Scientist: The target is a CinA C-terminal domain-containing protein from leotiomyceta: MAPTPPPPSPSQSREHNLRRTESVHELASDVVRLLREAGEAVGAAESLTAGEFMAALAAVPGSSATFRGGIVAYATDLKHSLLSVDADLIGRDGVVDGDVVVQMAEGARRATAAQWGVGTTGVAGPDEQDGKAPGTVYVGIASPRRNGSGRAYGPFMFPGPRESVREATVVEALWRLRDEPVADASGRKE

The starting minibinder is: VKVHFVLYPKNPDKPTAKELLELLYERYRDALADTDDPEERRAIRRTYREQAAYLREVYGRME

Folding the sequences together gives this model.
């Protein structure tokens, strides 16, 4: 099992705010604006967030130009049947897993015919799931700059009750999606 | 003003309550050092207290 990446380096720490204070609406508005400027769209595959990420994007006026929709694959088997997540991977590692979230993001991209895909999976709590502690979350992003392949972010540990974990996941997914187009468009390497 | 802390435990599969509380305290101290805004500071203190209590209750039972 691949270990979690080490804490972000100093330059990554400046990009990766260790706390998030921006509102969901601010982040979603930035994402919609940046993707519209790029002429690109996004689709989502949600588990623990149960549609809250998609709702955040849909709340932005004009989002229909960039947000195509998605799948709430809340049940384990729906990740395979609707998103083509590898059933053997799920059986081996469970659904709270970096490779699973990558495949969810890639599946969302394909299912929605978007350039970008976003996946969310994790343990909202208060009980553990698949041997993972409450608050353990992965975000996946499939990017047109990587030919549609996904990258996993996490595992994050979001302390707090169920609703806080879900909201922090939406915020983190939006934050990461906003950062990907900006970094990609500038050609910056950090 | 809402604040969301992000923690990176050394063993993300099986973090201990002690480790998580130490990380949360570090985030709390750093957050207070980064702002003079009274409203943001109140949100930081409130979030810390709530999340610390939650970690003690939930993750303490897992140990």
């Amino acid at each position: 099992m691949a270990p979690t990446p080490p804490p972000p380096s100093p330059s990554q720490s400046r990009e990766h705010n260790l706390r998030r204070t921006e509102s969901v609406h601010e982040l979603a508005s930035d994402v919609v604006r940046l993707l519209r400027e790029a002429g690109e769209a996004v689709g989502a595959a949600e588990s623990l967030t149960a549609g809250e990420f998609m709702a955040a994007l849909a709340a932005v006026p004009g989002s229909s130009a960039t947000f195509r929709g998605g799948i709430v694959a809340y049940a384990t088997d729906l990740k395979h049947s609707l998103l083509s997540v590898d059933a053997d991977l799920i059986g081996r590692d469970g659904v709270v897993d970096g490779d699973v979230v990558v495949q969810m993001a890639e599946g969302a991209r394909r299912a929605t015919a978007a350039q970008w895909g976003v996946g969310t999976t994790g343990v909202a709590g208060p009980d553990e799931q698949d041997g993972k502690a409450p608050g353990t979350v992965y975000v996946g992003i499939a990017s047109p700059r990587r030919n549609g392949s996904g990258r996993a972010y996490g595992p994050f540990m979001f302390p707090g009750p169920r609703e806080s974990v879900r909201e922090a996941t939406v915020v983190e997914a939006l934050w990461r999606l906003r950062d990907e187009p900006v970094a990609d468009a500038s050609g910056r390497k950090e | 003003v809402k604040v969301h802390f992000v923690l990176y435990p050394k063993n993300p599969d099986k973090p201990t309550a002690k480790e998580l509380l130490e990380l949360l305290y570090e985030r709390y101290r750093d957050a207070l050092a980064d702002t003079d805004d009274p409203e943001e500071r109140r949100a930081i203190r409130r979030t810390y207290r709530e999340q610390a209590a939650y970690l003690r209750e939930v993750y303490g039972r897992m140990e």

Where does it sit?

Colleague: A short binder strand and the loop after it run between the target's Leu18 to Arg20 and Phe156 to Phe158, beside the helix bearing Glu167. The binder's second helix covers target loops at Pro134 and Pro159. All structures and binding outcomes here are computed, with nothing measured.

Scientist: The first candidate combines H4F, P15A and Y59W. What do the original residues touch?

Colleague: His4 pairs backbones with target Arg20 and rests on Glu167 and Ala168. Pro15 meets target Ala133, while Tyr59 covers Ala133, Pro134 and Met157, hydrogen bonding to Pro134's backbone. Predicted affinity falls. The pose shifts, Phe4 pairs with target Arg19 and reaches Val171, Ala15 loses contact, and Trp59 lacks the hydrogen bond. No single mutation can be blamed.

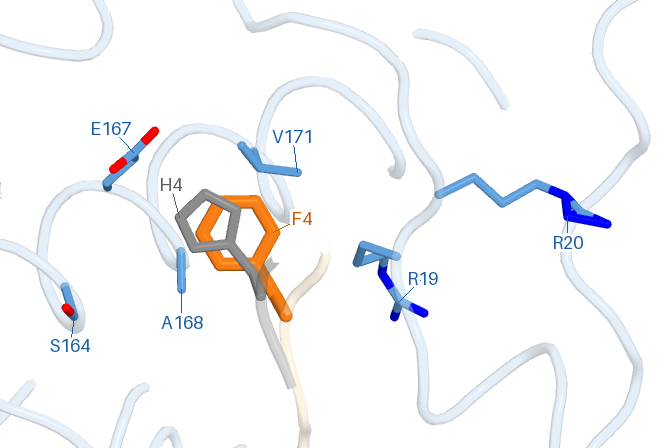
H4F near target Arg19, Arg20, Glu167 and Val171, with the old side chain gray, the new one orange and target residues blue. Each close-up shows one of several predicted models, with close polar atoms joined by dashes; the text follows the consensus of the predictions, so the two can differ.

Scientist: What about Q51N, in the second helix?

Colleague: Gln51 lies against target Pro159 and hydrogen bonds to its backbone. The mutation is predicted to strengthen binding, and becomes the incumbent. Asn51 keeps both interactions, and binder Phe5 now reaches Pro159, although His4 loses its backbone pairing. The shorter amide may let the binder settle closer around the proline.

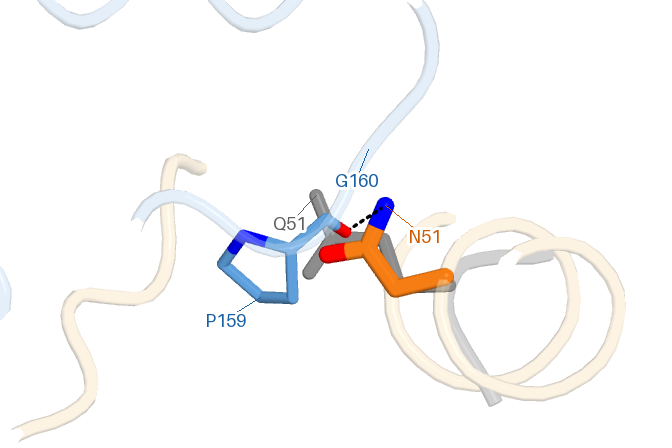
Q51N beside target Pro159 and Gly160.

Scientist: And K2R, near the N-terminus?

Colleague: Lys2 forms a salt bridge with target Glu167. Predicted affinity holds steady, so the incumbent stays. Arg2 preserves the bridge and adds some packing there, suggesting either positive side chain serves.

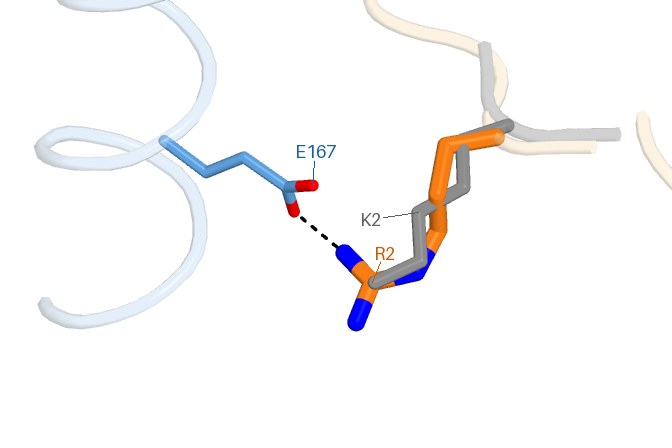
K2R beside target Glu167.

Scientist: Suppose N51L replaces the amide that hydrogen bonds to target Pro159.

Colleague: That is computed to be unfavorable. Leu51 still touches the proline but cannot donate a side-chain hydrogen bond, and binder Phe5 loses its contact there. A small polar group probably suits that stretch of backbone better.

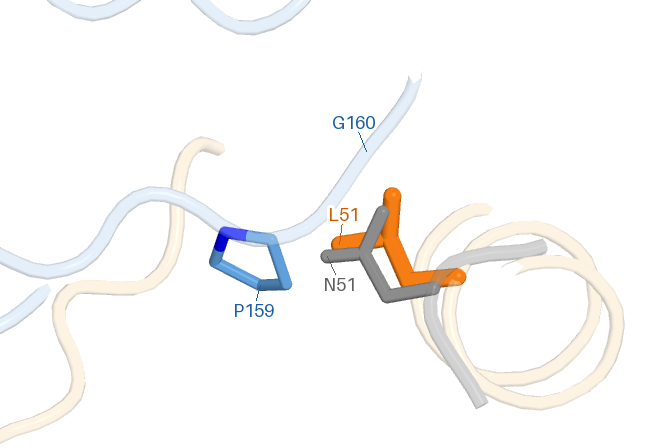
N51L beside target Pro159 and Gly160.

Scientist: How does Y59M fare, given Tyr59's contacts with target Ala133, Pro134 and Met157?

Colleague: Predicted binding is essentially unchanged, and Tyr59 stays. Met59 covers Ala133 and Pro134 without the Met157 contact or the hydrogen bond to Pro134, while binder Asp34 gains a salt bridge to target Arg19. Nonpolar coverage may be enough here.

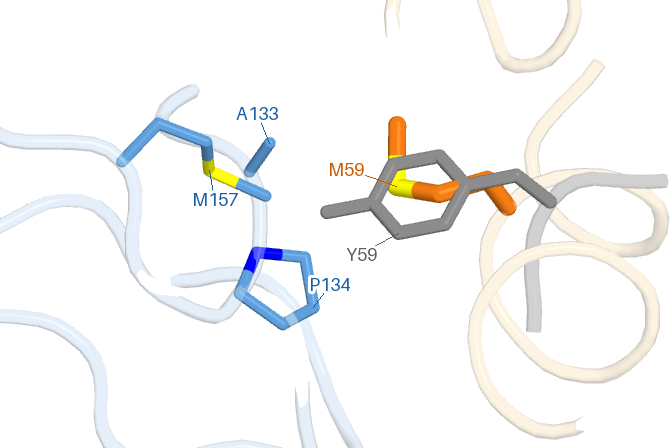
Y59M with target Ala133, Pro134 and Met157.

Scientist: What happens with V1M, K2R and A17L together?

Colleague: Val1 grazes target Arg20, Lys2 bridges to Glu167, and Ala17 has no stable contact. Predicted affinity rises, making this the incumbent. Met1 rests on target Glu22, and Arg2 keeps the bridge while pairing backbones with Thr21. Binder His4 now pairs with target Arg19, hydrogen bonds to Thr21 and touches Ser164. Leu17 stays off the target. The extended pairing plausibly helps, but K2R alone was neutral, so credit belongs to the combination.

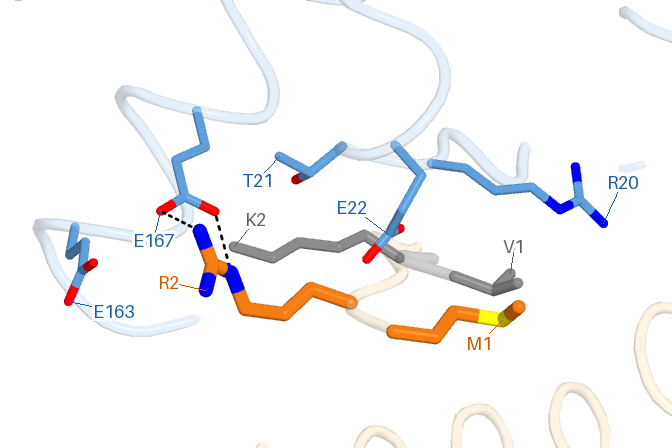
K2R and V1M near target Arg20, Thr21, Glu22 and Glu167.

Scientist: Take T16S, K18E and R27A.

Colleague: Of these, only Arg27 holds a contact, with target Asn17. Expected affinity is about the same, so none is kept. Ala27 just brushes Asn17, and Ser16 and Glu18 make no lasting contact. The arginine's packing seems dispensable.

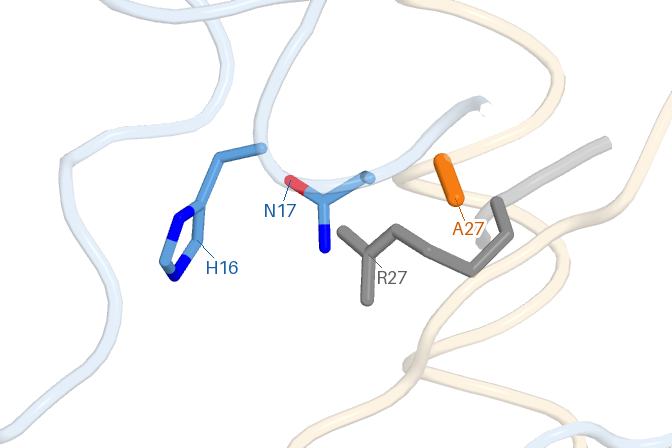
R27A near target His16 and Asn17.

Scientist: What does E63Q do at the C-terminus?

Colleague: Glu63 has no consistent target partner. The computed result is a tie with the incumbent. Gln63 finds no partner either, so this charge probably matters little.

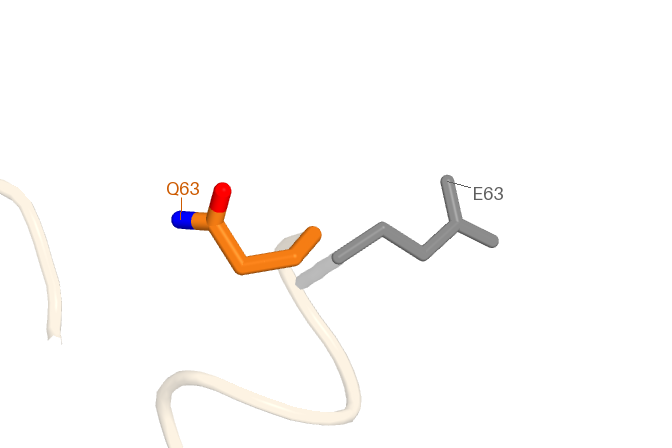
E63Q, with no target residue near enough to draw.

Scientist: And its neighbor, with M62R?

Colleague: Met62 leans on target Pro134. Predicted affinity stays level, and the methionine remains. Arg62 gives up the contact, which suggests this edge of the interface contributes little.

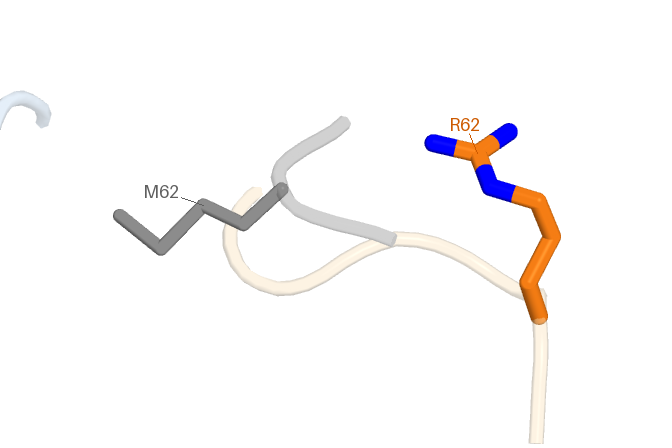
M62R, with the old binder overlaid on the new pose and no target residue within drawing range.

Scientist: Consider H4Y, D13E and N51V.

Colleague: His4 pairs with target Arg19, touches Ser164 and Ala168, and hydrogen bonds to Thr21 and Glu167. Asp13 meets target Lys132, and Asn51 now simply packs against Pro159. The set is expected to reduce affinity sharply. Tyr4 touches only Ala168 and Val171, losing the hydrogen bonds. Glu13 and Val51 keep their partners, but binder Phe5 leaves Pro159. Tyrosine may be too bulky for histidine's polar niche, though Val51 could also contribute.

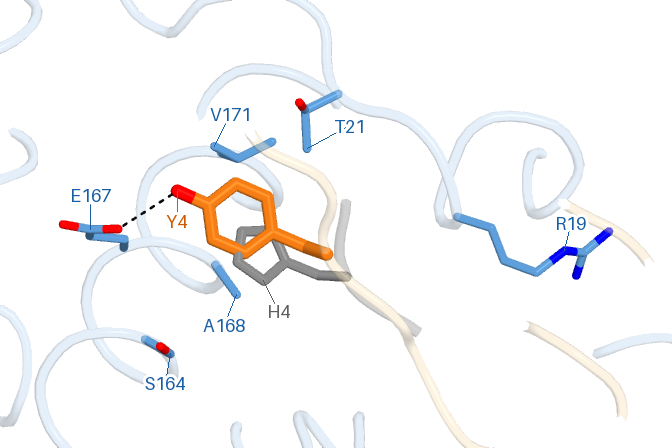
H4Y among target Arg19, Thr21, Glu167, Ala168 and Val171.

Scientist: How about M1Y, P15S and E40S?

Colleague: Met1 contacts target Glu22, Pro15 contacts Ala133, and Glu40 forms a salt bridge with Arg20. Predicted affinity falls steeply. Tyr1 and Ser40 both hydrogen bond to Arg20, but the bridge is gone and Ser15 loses contact. Packing also loosens at binder His4, Val6 and Pro12. Neutral hydrogen bonds may be poor substitutes for the charge pair, though the mutations cannot be separated.

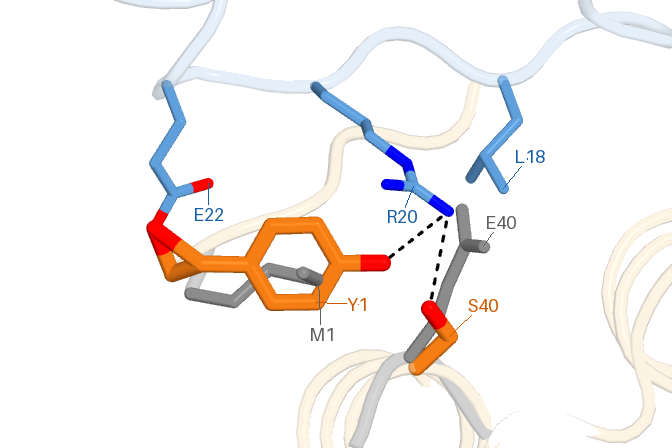
M1Y and E40S near target Leu18, Arg20 and Glu22.

Scientist: What comes of F5L, L7H and R27L?

Colleague: Phe5 spans target Leu18 and Pro159. Leu7 pairs backbones with Met157 and packs against it and Pro159, while Arg27 touches Asn17. This is computed to be strongly unfavorable. No reliable pose emerges, so new contacts are unknown. Since losing Arg27 was tolerated earlier, a smaller residue at 5 or a polar one at 7 is the likelier cause, disturbing a hydrophobic patch.

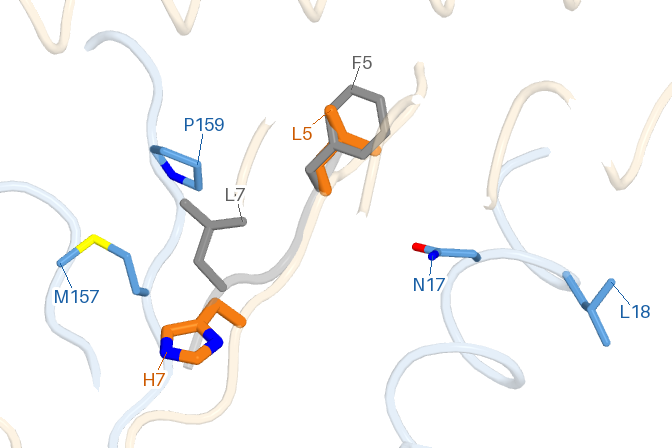
F5L and L7H with target Asn17, Leu18, Met157 and Pro159.

Scientist: What about K18E by itself?

Colleague: Lys18, in the first helix, does not engage the target. Predicted binding is unaffected, and the incumbent stands. Glu18 is equally uninvolved, presumably why charge reversal is tolerated.

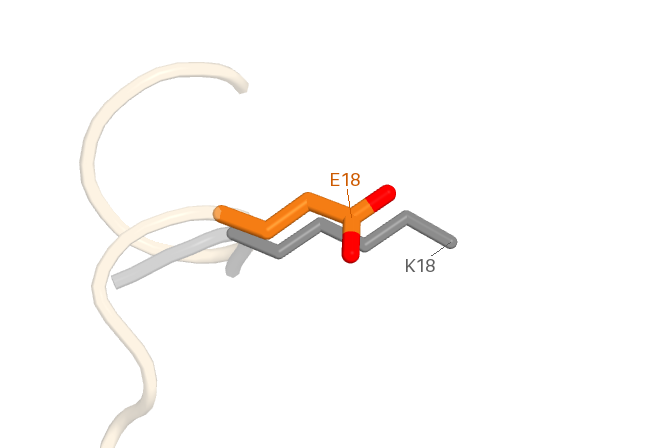
K18E, with no target residue close enough to show.

Scientist: And P12T, P15V and R27T?

Colleague: Pro12 sits on target Pro155, Pro15 on Ala133, and Arg27 on Asn17. The trio is predicted to weaken binding. Thr12 keeps its contact, Val15 loses its own, and Thr27 only skims Asn17. Binder His4 and Val6 also lose packing. The prolines may hold the loop in shape, although neither is tested alone.

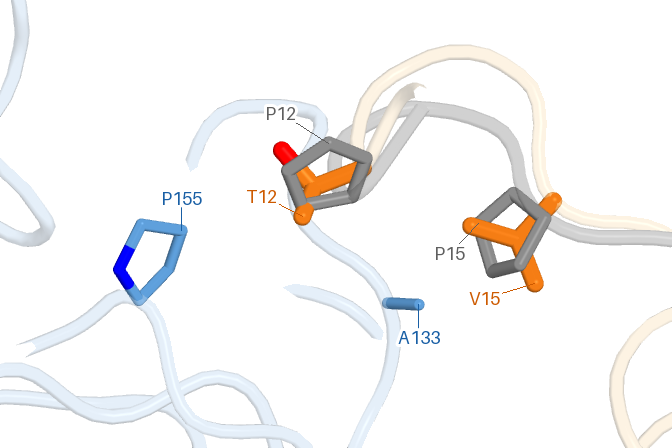
P12T and P15V near target Ala133 and Pro155.

Scientist: Does E22D change anything?

Colleague: The binder's Glu22 has no regular target contact. The mutation is computed to be neutral and is not kept. Asp22 retains the charge and likewise stays clear of the interface.

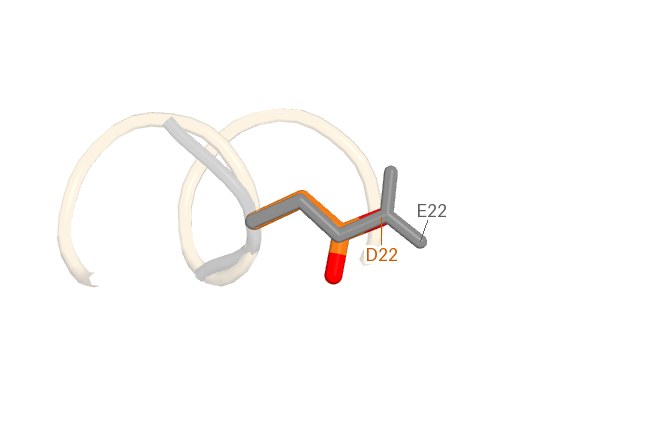
E22D, with no target residue in range to draw.

Scientist: What happens with R2V, V3A and M62T?

Colleague: Arg2 pairs with target Thr21 and bridges to Glu167, Val3 touches Leu18, and Met62 touches Pro134. Together the mutations are expected to reduce affinity. Val2 and Ala3 make only glancing contacts, Thr62 none that persists, and binder His4 loses its hydrogen bonds to target Arg19 and Thr21. Given the tolerance of M62R, a loosened N-terminal strand is the more plausible explanation.

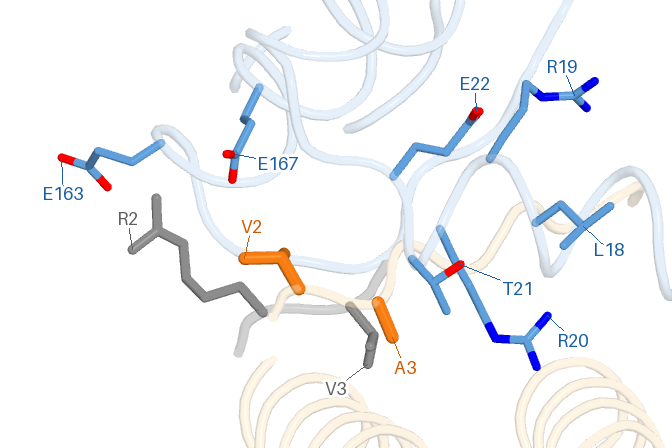
R2V and V3A near target Leu18, Arg20, Thr21 and Glu167.

Scientist: And R2K, Y8G and L55A?

Colleague: Arg2 holds target Thr21 and Glu167, Tyr8 lies on Phe156, and Leu55 on Pro159. Predicted affinity falls drastically, with no trustworthy pose from which to read contacts. Lysine served at position 2 earlier, so suspicion rests on stripping away the two large side chains. Glycine may also make the loop too flexible.

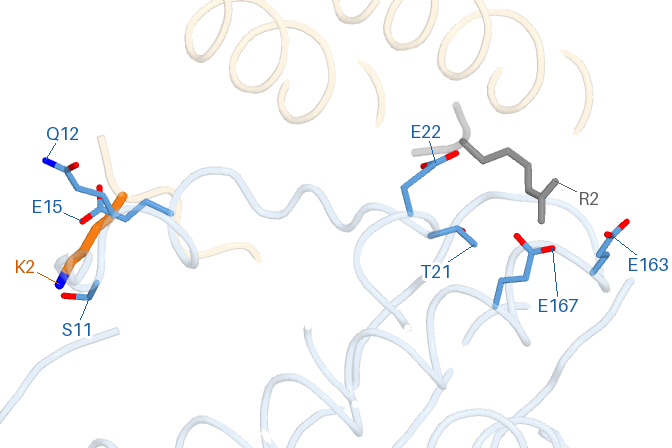
R2K near target Thr21, Glu22 and Glu167, with the variant overlaid on the earlier design's pose.

Scientist: Which design comes out best overall?

Colleague: The one carrying V1M, K2R, A17L and Q51N, with a confidently modelled interface and much higher predicted affinity than the start: MRVHFVLYPKNPDKPTLKELLELLYERYRDALADTDDPEERRAIRRTYRENAAYLREVYGRME

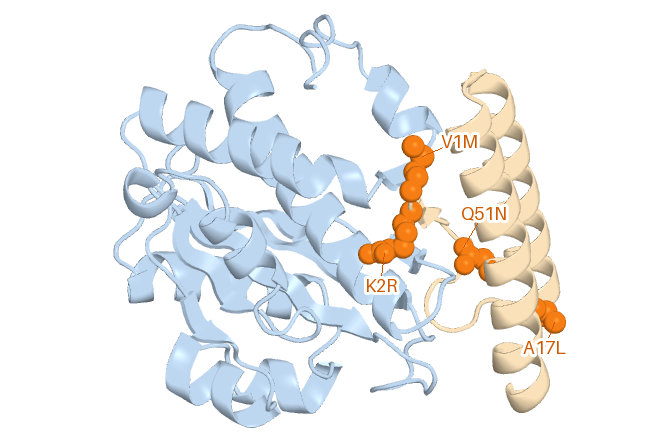
The final complex, target pale blue and binder pale orange, with side chains that differ from the start as orange spheres.

Scientist: So what does this target want from a binder?

Colleague: The predictions favor backbone pairing from binder positions 2, 4 and 6 to target Thr21, Arg19 and Asn17, and from 7 to Met157. They favor a positive side chain at 2 facing target Glu167, histidine at 4 between Thr21 and Glu167, and a small amide at 51 against Pro159. Binder Phe5, Val6, Leu7, Tyr8 and Leu55 supply hydrophobic cover for target Leu18 and Phe156 to Pro159. Met1, the prolines at 12 and 15, and Glu40 opposite target Arg20 also look worth keeping.

Binder positions 18, 22, 62 and 63 tolerate the single substitutions tried, and 59 accepts methionine. The clearest thing to avoid is leucine at 51. On evidence from combined mutations only, the predictions also disfavor larger aromatics at 4, losing the charge at 2 or 40, replacing those prolines, and making the hydrophobic cover smaller or more polar.